Researcher: The target is a DUF2283 domain-containing protein from Hyphomicrobiales: MKTHYDPEADALYLRFADSTVAESEEVRPSVVFDFDAEGRIIAVEILDASEQLASGVHLRAFVAVAA

The starting antibody Fv, numbered sequentially along its heavy (HC) and light (LC) chains, is: VH: QVQLVQSGAEVKKPGASVKVSCKASGYTPRAYYDHWVRQAPGQGLEWMGYIPSRTGNPKYAQNFQDRVTMTRDTSISTAYMELSRLRSDDTAVYYCARAPFGGEYGYAFAYWGQGTTVTVSS VL: DIVMSQSPSSLSASVGDRVTITCKSSQSVYNSDEDLNLLAWYQQKPGKSPKLLIYWGSNLASGVPDRFSGSGSGTDFTLTISSLQPEDFATYYCQQSYSPITFGQGTKLEIK

Co-folded model of the target and the binder:
């Protein structure tokens, strides 16, 4: 599973598979799922992540480290 | 699917300011960055900075840090770039471009405005 | 800043030719956390906005003909047009998004 969080966007992306995105759906406000051509979930994008995630989630742990 | 429509051409004198708008339509709610890129006549592309969709905390290219302001108004899906203390070498086409945070085109400038010509002359 | 160097600066070719354009970055544009090369290619025709061709070094953008392909990793990248068409005469730019955005200087592709 590959993850990145950008504090400048307050967005978290969790990618479970490297498949090409065929469709996307906002399954609830500020939560978007990406699907492959077979309709399987390959990723989720969580917007307003600092507001939406439960207490104790350390978003800074998901910030990408530059080379 | 996302379309970016920019404000019209501007003619300015040295020392003035210009504010270019970039209005988006036809997109799904995802995180994104609105970038600004300019192109002087006969020249390549020069990145000026970006503003993230959700936080609105811009980051600027070093060359423009002291002259550029990027803002947005999420209620009308519009980003703005203001360049102050204009010089003749600021004459260029100014583009907005949108990069998704994630998904299919993450980080890539998938959507571009039509460009706004700014001419700075005496 | 990461310097992006394109080669050649210009080139003349005939319809049907195979064309390659190279792009070198002064440091790696590979993001190890996401396993992505943060490198894109754009096509620009006179008087028009740039158009995304390739993202992540090798992924073809939607609606782009499959005669376009991207390859490479890290610091060395190549855009290939397998069989040149009349509409492919344009200027091509590489662009990195690993750090503050920079573009290559462009490669002008002209009809021979």
């Amino acid at each position: 599973m590959k993850t990145h969080y950008d504090p400048e966007a307050d967005a978290l992306y969790l990618r479970f598979a490297d498949s090409t995105v065929a469709e996307s759906e906002e399954v609830r406000p500020s939560v978007v799922f990406d699907f492959d051509a077979e309709g399987r979930i390959i990723a989720v994008e969580i917007l307003d992540a600092s507001e939406q995630l439960a207490s104790g989630v350390h978003l800074r742990a998901f910030v990408a480290v530059a080379a | 699917q996302v379309q970016l429509v920019q404000s019209g051409a501007e003619v300015k004198k040295p020392g003035a300011s210009v504010k270019v708008s970039c209005k988006a339509s036809g997109y799904t709610p995802r995180a994104y960055y609105d970038h600004w890129v300019r192109q002087a006549p006969g020249q390549g592309l020069e990145w000026m900075g970006y503003i993230p969709s959700r936080t609105g905390n811009p980051k600027y290219a070093q060359n423009f840090q002291d002259r550029v302001t990027m803002t947005r108004d999420t209620s009308i899906s519009t980003a703005y770039m203001e360049l102050s203390r204009l010089r003749s070498d600021d004459t260029a086409v100014y583009y907005c471009a949108r990069a998704p945070f994630g998904g299919e085109y993450g980080y890539a400038f998938a959507y571009w405005g039509q460009g706004t010509t700014v001419t700075v002359s005496s | 800043d990461i310097v992006m160097s394109q080669s050649p600066s210009s080139l003349s070719a005939s319809v049907g030719d195979r064309v390659t354009i190279t792009c070198k970055s002064s440091q790696s544009v590979y993001n190890s956390d996401e396993d992505l090369n943060l490198l894109a290619w754009y096509q620009q025709k006179p008087g028009k906005s740039p158009k995304l061709l390739i993202y992540w070094g090798s992924n073809l953008a939607s609606g782009v003909p499959d005669r376009f392909s991207g390859s490479g990793s890290g610091t060395d990248f190549t855009l290939t047009i397998s069989s040149l068409q009349p509409e492919d005469f344009a200027t091509y730019y590489c662009q990195q998004s690993y750090s503050p955005i920079t573009f290559g200087q462009g490669t002008k592709l002209e009809i021979k």

Modeller: None of these binders has been made or assayed; structures and outcomes alike are predictions.

Researcher: What does HC R30K/F101S, in CDR-H1 and CDR-H3, do?

Modeller: The start has no reliable pose, so the old contacts are unknown. The pair is predicted to diminish binding. The mutant cannot be placed confidently either, leaving the cause open.

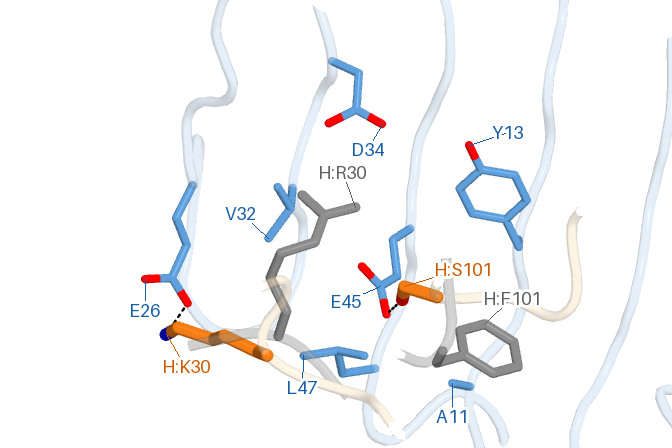
HC R30K/F101S near target Tyr13, Asp34 and Glu45, with old side chains gray, new ones orange and target residues blue. Each close-up shows one of several predicted models, with close polar atoms joined by dashes; the text goes by what most predictions agree on, which may be fewer bonds.

Researcher: And HC K59N, in CDR-H2?

Modeller: The lysine's partners are likewise unknown. The substitution is predicted to be tolerated, without benefit, so the start remains the running best. The asparagine only grazes target Glu8.

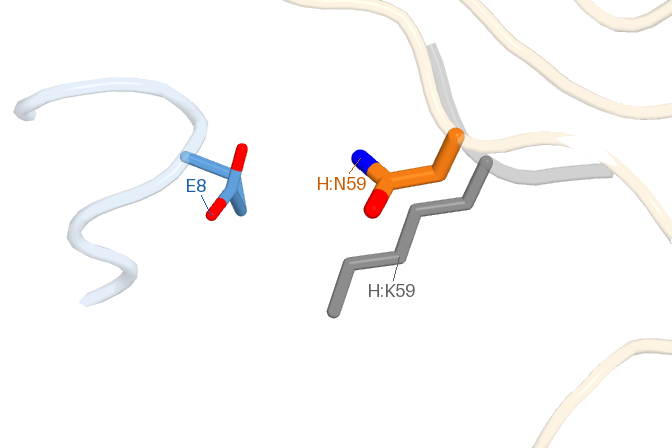
HC K59N beside target Glu8.

Researcher: What about HC R54Y, in the same loop?

Modeller: Replacing this arginine, also unplaced, is predicted to be damaging. No dependable pose emerges to explain why.

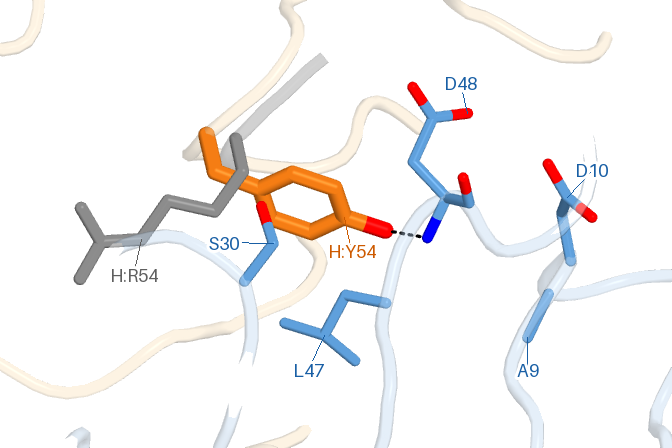
HC R54Y near target Ser30, Leu47 and Asp48, with the old binder overlaid on the new pose.

Researcher: How does LC D33N/E34Y, in CDR-L1, fare?

Modeller: Neither acid has assignable contacts. The pair is predicted to boost binding and becomes the running best. In a now defined pose, LC Asn33 hydrogen-bonds to the target's Val63 backbone, LC Tyr34 rests against target His4, and both touch target Ala64. Shedding negative charge and adding a ring may suit this acidic target, though neither substitution can be credited alone.

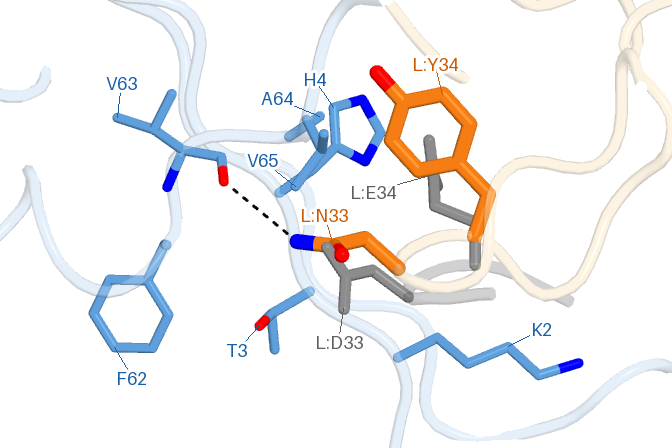
LC D33N/E34Y with target His4, Val63 and Ala64.

Researcher: On that background, what about HC E104D, in CDR-H3?

Modeller: The glutamate touches target Val21 and hydrogen-bonds to its backbone. Shortening it is predicted to boost binding greatly, and the substitution is carried forward. Aspartate keeps both contacts and adds a salt bridge to target Arg15, which also bonds to the HC Gly103 backbone. The shorter side chain probably positions its charge better, outweighing lost bonds between HC Thr55 and target Glu8.

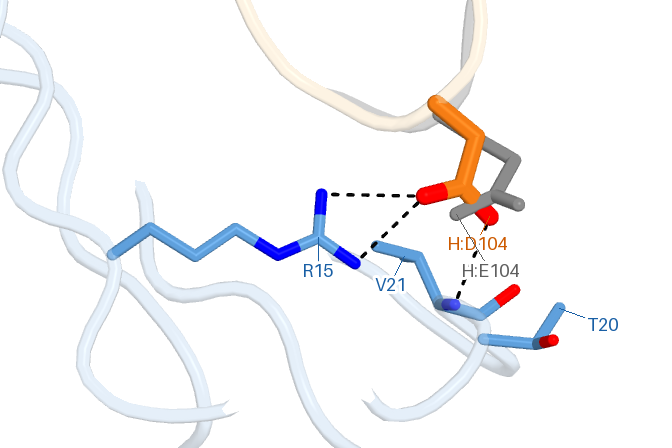
HC E104D with target Arg15, Thr20 and Val21.

Researcher: And HC P52V/G106M?

Modeller: The CDR-H2 proline lies against target Glu8 and Ala9; the CDR-H3 glycine has no lasting contact. This mutant is predicted to be highly advantageous and becomes the running best. Valine keeps the proline's partners, methionine reaches target His4, and the HC Phe101 backbone bonds to that histidine, while some other backbone bonds disappear. Fuller packing around the histidine may explain the gain, but the substitutions are not separated.

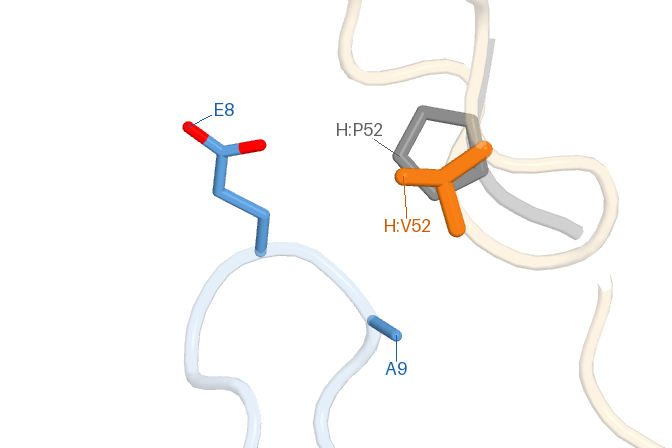
HC P52V with target Glu8 and Ala9.

Researcher: What happens with HC V52I/F101T?

Modeller: The valine touches target Glu8 and Ala9, while the phenylalanine nestles among target His4, Tyr5, Asp6, Ala11, Leu12, Tyr13 and Glu45. The pair is predicted to diminish binding. Isoleucine retains the valine's contacts, but threonine offers only a hydrogen bond to target Glu45, so lost aromatic packing is the likelier cause.

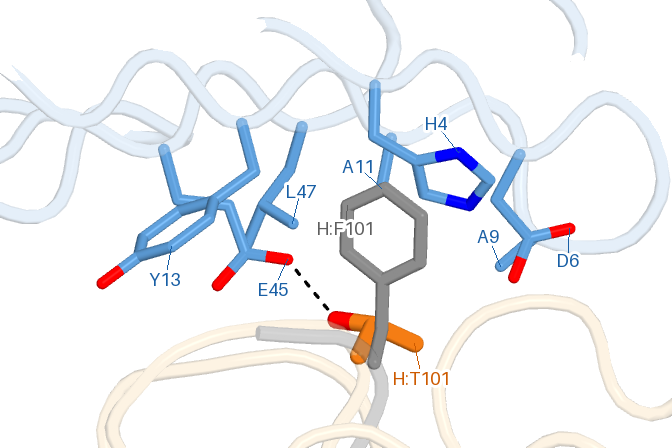
HC F101T with target His4, Tyr13 and Glu45.

Researcher: And HC R30K/A31Y, in CDR-H1?

Modeller: The arginine forms salt bridges with target Asp34 and Glu45 and bonds to target Ser24; the alanine backbone bonds to the same glutamate. This mutant is predicted to be severely damaging. Its pose becomes uncertain, perhaps because lysine cannot reproduce arginine's network or tyrosine crowds the site.

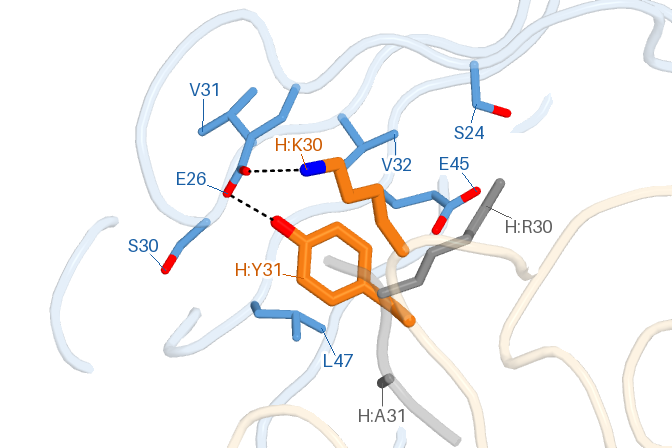
HC R30K/A31Y with target Ser24, Glu26 and Glu45.

Researcher: What about HC G102M with LC N33D?

Modeller: The CDR-H3 glycine brushes target Tyr13 and Glu45; the asparagine now bonds to the target's Thr3 backbone and touches its Ala64. Together the substitutions are predicted to diminish binding sharply. No reliable pose remains; added bulk or restored negative charge could be responsible.

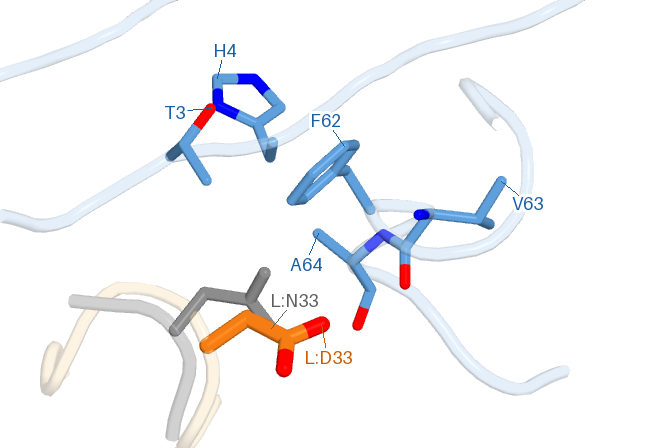
LC N33D near target Thr3 and Ala64, with the mutant overlaid on the earlier design's pose.

Researcher: How about HC T55A/G103N?

Modeller: The CDR-H2 threonine bonds to the target's Glu8 backbone and touches its Ala9; the CDR-H3 glycine's backbone bonds to target Tyr13. The pair is predicted to be very damaging. Alanine loses contact, and asparagine only skims target Tyr13, Arg15 and Asp34. Either missing hydrogen bond could matter.

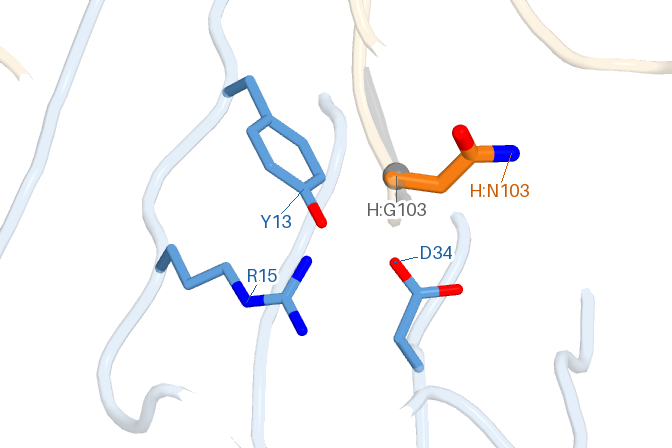
HC G103N with target Tyr13, Arg15 and Asp34.

Researcher: And HC Y105D with LC Y34F?

Modeller: HC Tyr105, in CDR-H3, has no stable partner, whereas LC Tyr34 covers target Lys2, Thr3, His4 and Tyr13. The combination is predicted to diminish binding. Aspartate finds no partner either, and phenylalanine still touches target His4 but loses the hydrogen bonds to it, suggesting that the hydroxyl matters.

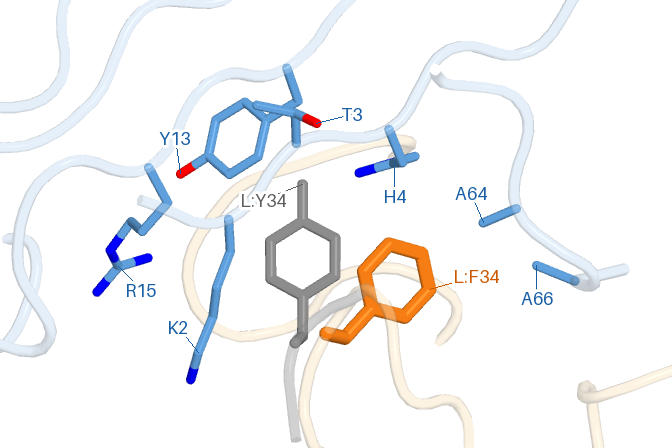
LC Y34F with target Lys2, His4 and Ala64.

Researcher: What does HC Y33W do in CDR-H1?

Modeller: The tyrosine hydrogen-bonds to target Asp6. Tryptophan is predicted to be strongly damaging. It merely leans on that aspartate, and HC Thr55 and Asn57 lose their bonds to the target's Glu8 backbone, so the larger ring may displace CDR-H2.

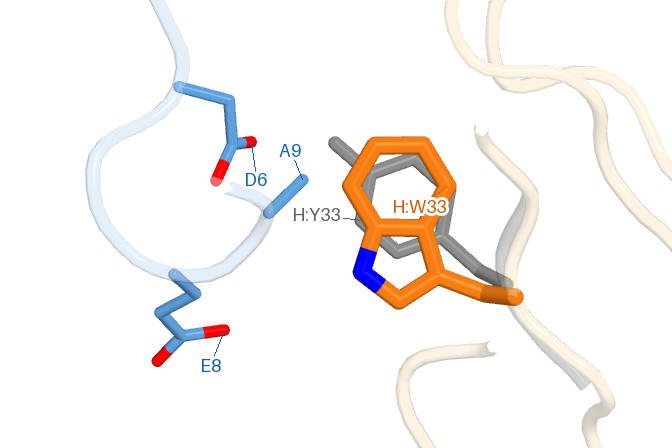
HC Y33W with target Asp6, Glu8 and Ala9.

Researcher: And HC Y50N with LC N33T?

Modeller: The CDR-H2 tyrosine bonds to target Glu8, and the asparagine to the target's Thr3 backbone. The pair is predicted to be tolerated, leaving the running best unchanged. HC Asn50 makes no lasting contact and LC Thr33 only faint ones, so those bonds appear dispensable.

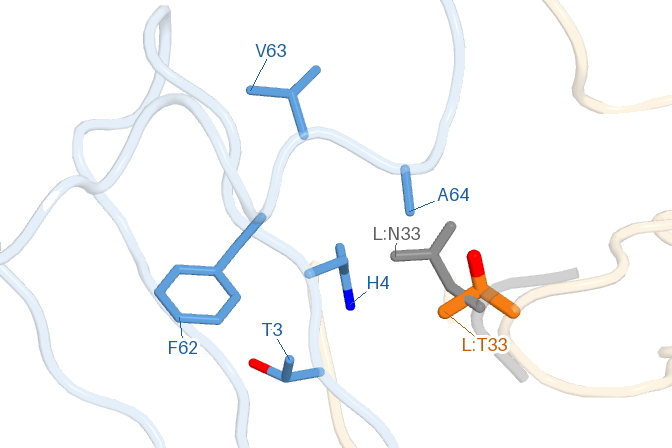
LC N33T with target Thr3 and Ala64.

Researcher: What about HC F101N/G102I?

Modeller: The phenylalanine packs broadly on the target's strands, which the glycine scarcely reaches. Replacing both is predicted to diminish binding greatly. Asparagine only grazes target Tyr13, isoleucine meets target His4, Ala11 and Tyr13, and the pose shifts. Isoleucine seems a poor stand-in for the lost ring.

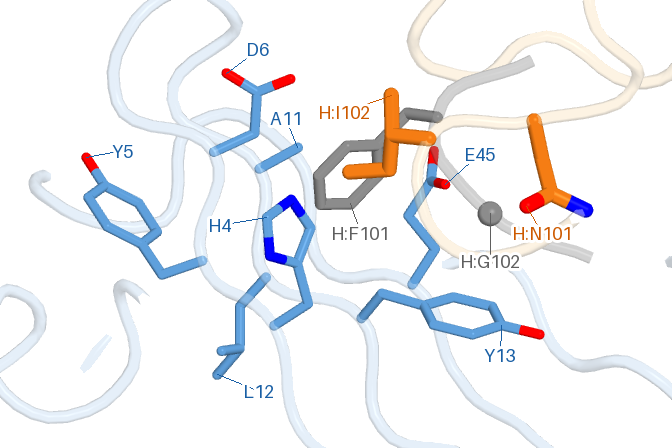
HC F101N/G102I with target His4, Ala11 and Tyr13.

Researcher: And HC P100A, in CDR-H3?

Modeller: The proline has no persistent target contact. Its replacement is predicted to be highly damaging. Alanine has none either, and the scattered changes elsewhere hardly explain so large an effect. Proline may hold the loop in shape.

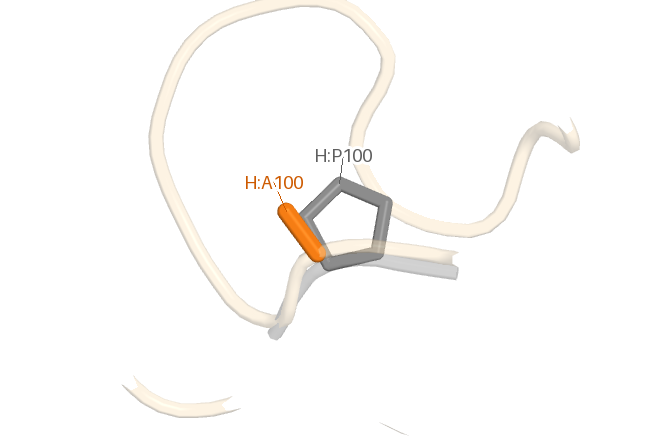
HC P100A, with no target residue close enough to draw.

Researcher: How does HC G102R/Y107F fare?

Modeller: The glycine lightly touches target Tyr13 and Glu45; the tyrosine, also in CDR-H3, packs against and bonds to target His4. This mutant is predicted to diminish binding severely. It cannot be placed reliably, possibly through crowding by arginine or loss of the hydroxyl.

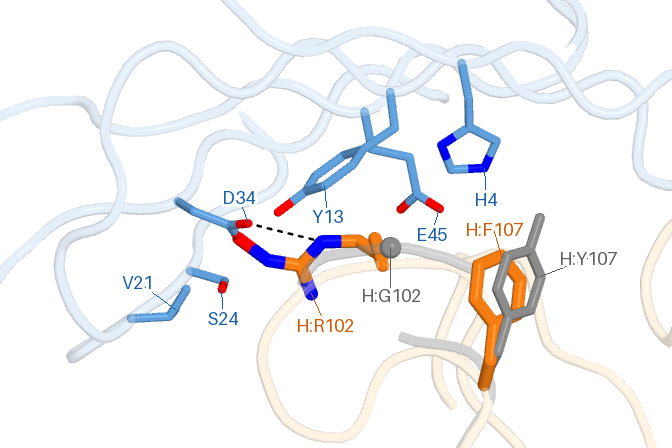
HC G102R/Y107F with target His4, Tyr13 and Glu45.

Researcher: What about HC M106Y?

Modeller: The methionine rests on target His4. Tyrosine is predicted to be damaging. It keeps that contact and reaches target Tyr13, but LC Tyr34 loses that residue and HC Tyr107 loses its bond to target His4. The ring probably competes with its neighbours.

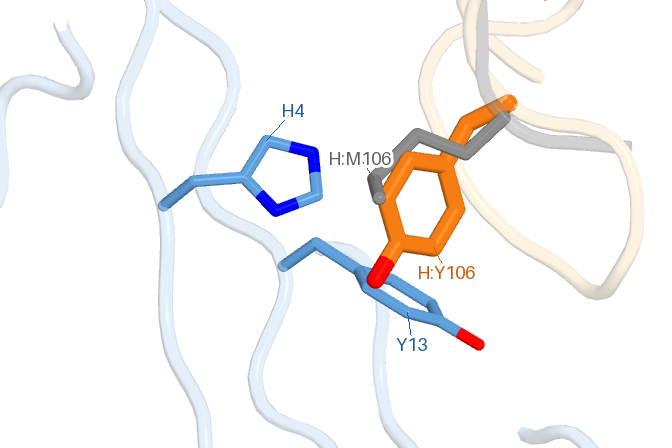
HC M106Y with target His4 and Tyr13.

Researcher: And HC Y107H?

Modeller: The tyrosine holds target His4 by packing and a hydrogen bond. Histidine is predicted to diminish binding. It makes no steady contact, and LC Tyr34 also loses its bonds to target His4, suggesting that the two tyrosines work together.

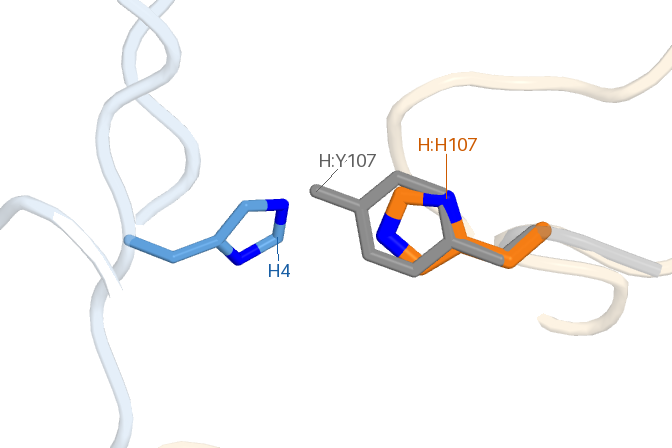
HC Y107H beside target His4.

Researcher: Which design is best overall?

Modeller: The one carrying LC D33N/E34Y and HC P52V/E104D/G106M, predicted to bind far better than the start and with a confidently modelled interface: VH: QVQLVQSGAEVKKPGASVKVSCKASGYTPRAYYDHWVRQAPGQGLEWMGYIVSRTGNPKYAQNFQDRVTMTRDTSISTAYMELSRLRSDDTAVYYCARAPFGGDYMYAFAYWGQGTTVTVSS VL: DIVMSQSPSSLSASVGDRVTITCKSSQSVYNSNYDLNLLAWYQQKPGKSPKLLIYWGSNLASGVPDRFSGSGSGTDFTLTISSLQPEDFATYYCQQSYSPITFGQGTKLEIK

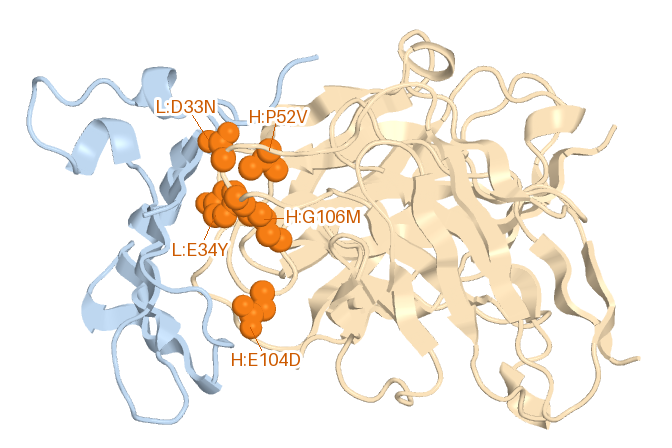
The final complex, with the target pale blue, the binder pale orange and side chains differing from the start as orange spheres.

Researcher: What does this target want from a binder?

Modeller: The predictions favor an aromatic HC Phe101 across the target's strands, with HC Met106, HC Tyr107 and LC Tyr34 surrounding target His4. They favor matched charges: a short acid at HC 104 for target Arg15, HC Arg30 for target Asp34 and Glu45, and HC Arg54 for target Asp48. HC Tyr33 bonds to target Asp6, while HC Val52 and Thr55 meet the target's Glu8 and Ala9 loop.

They also favor keeping HC Pro100 and avoiding tryptophan at HC 33, tyrosine at HC 106 and histidine at HC 107. Paired substitutions suggest, less certainly, keeping HC Gly102 and Gly103 and avoiding acids at LC 33 and 34, whereas HC 50 and LC 33 appear to accept other neutral polar side chains.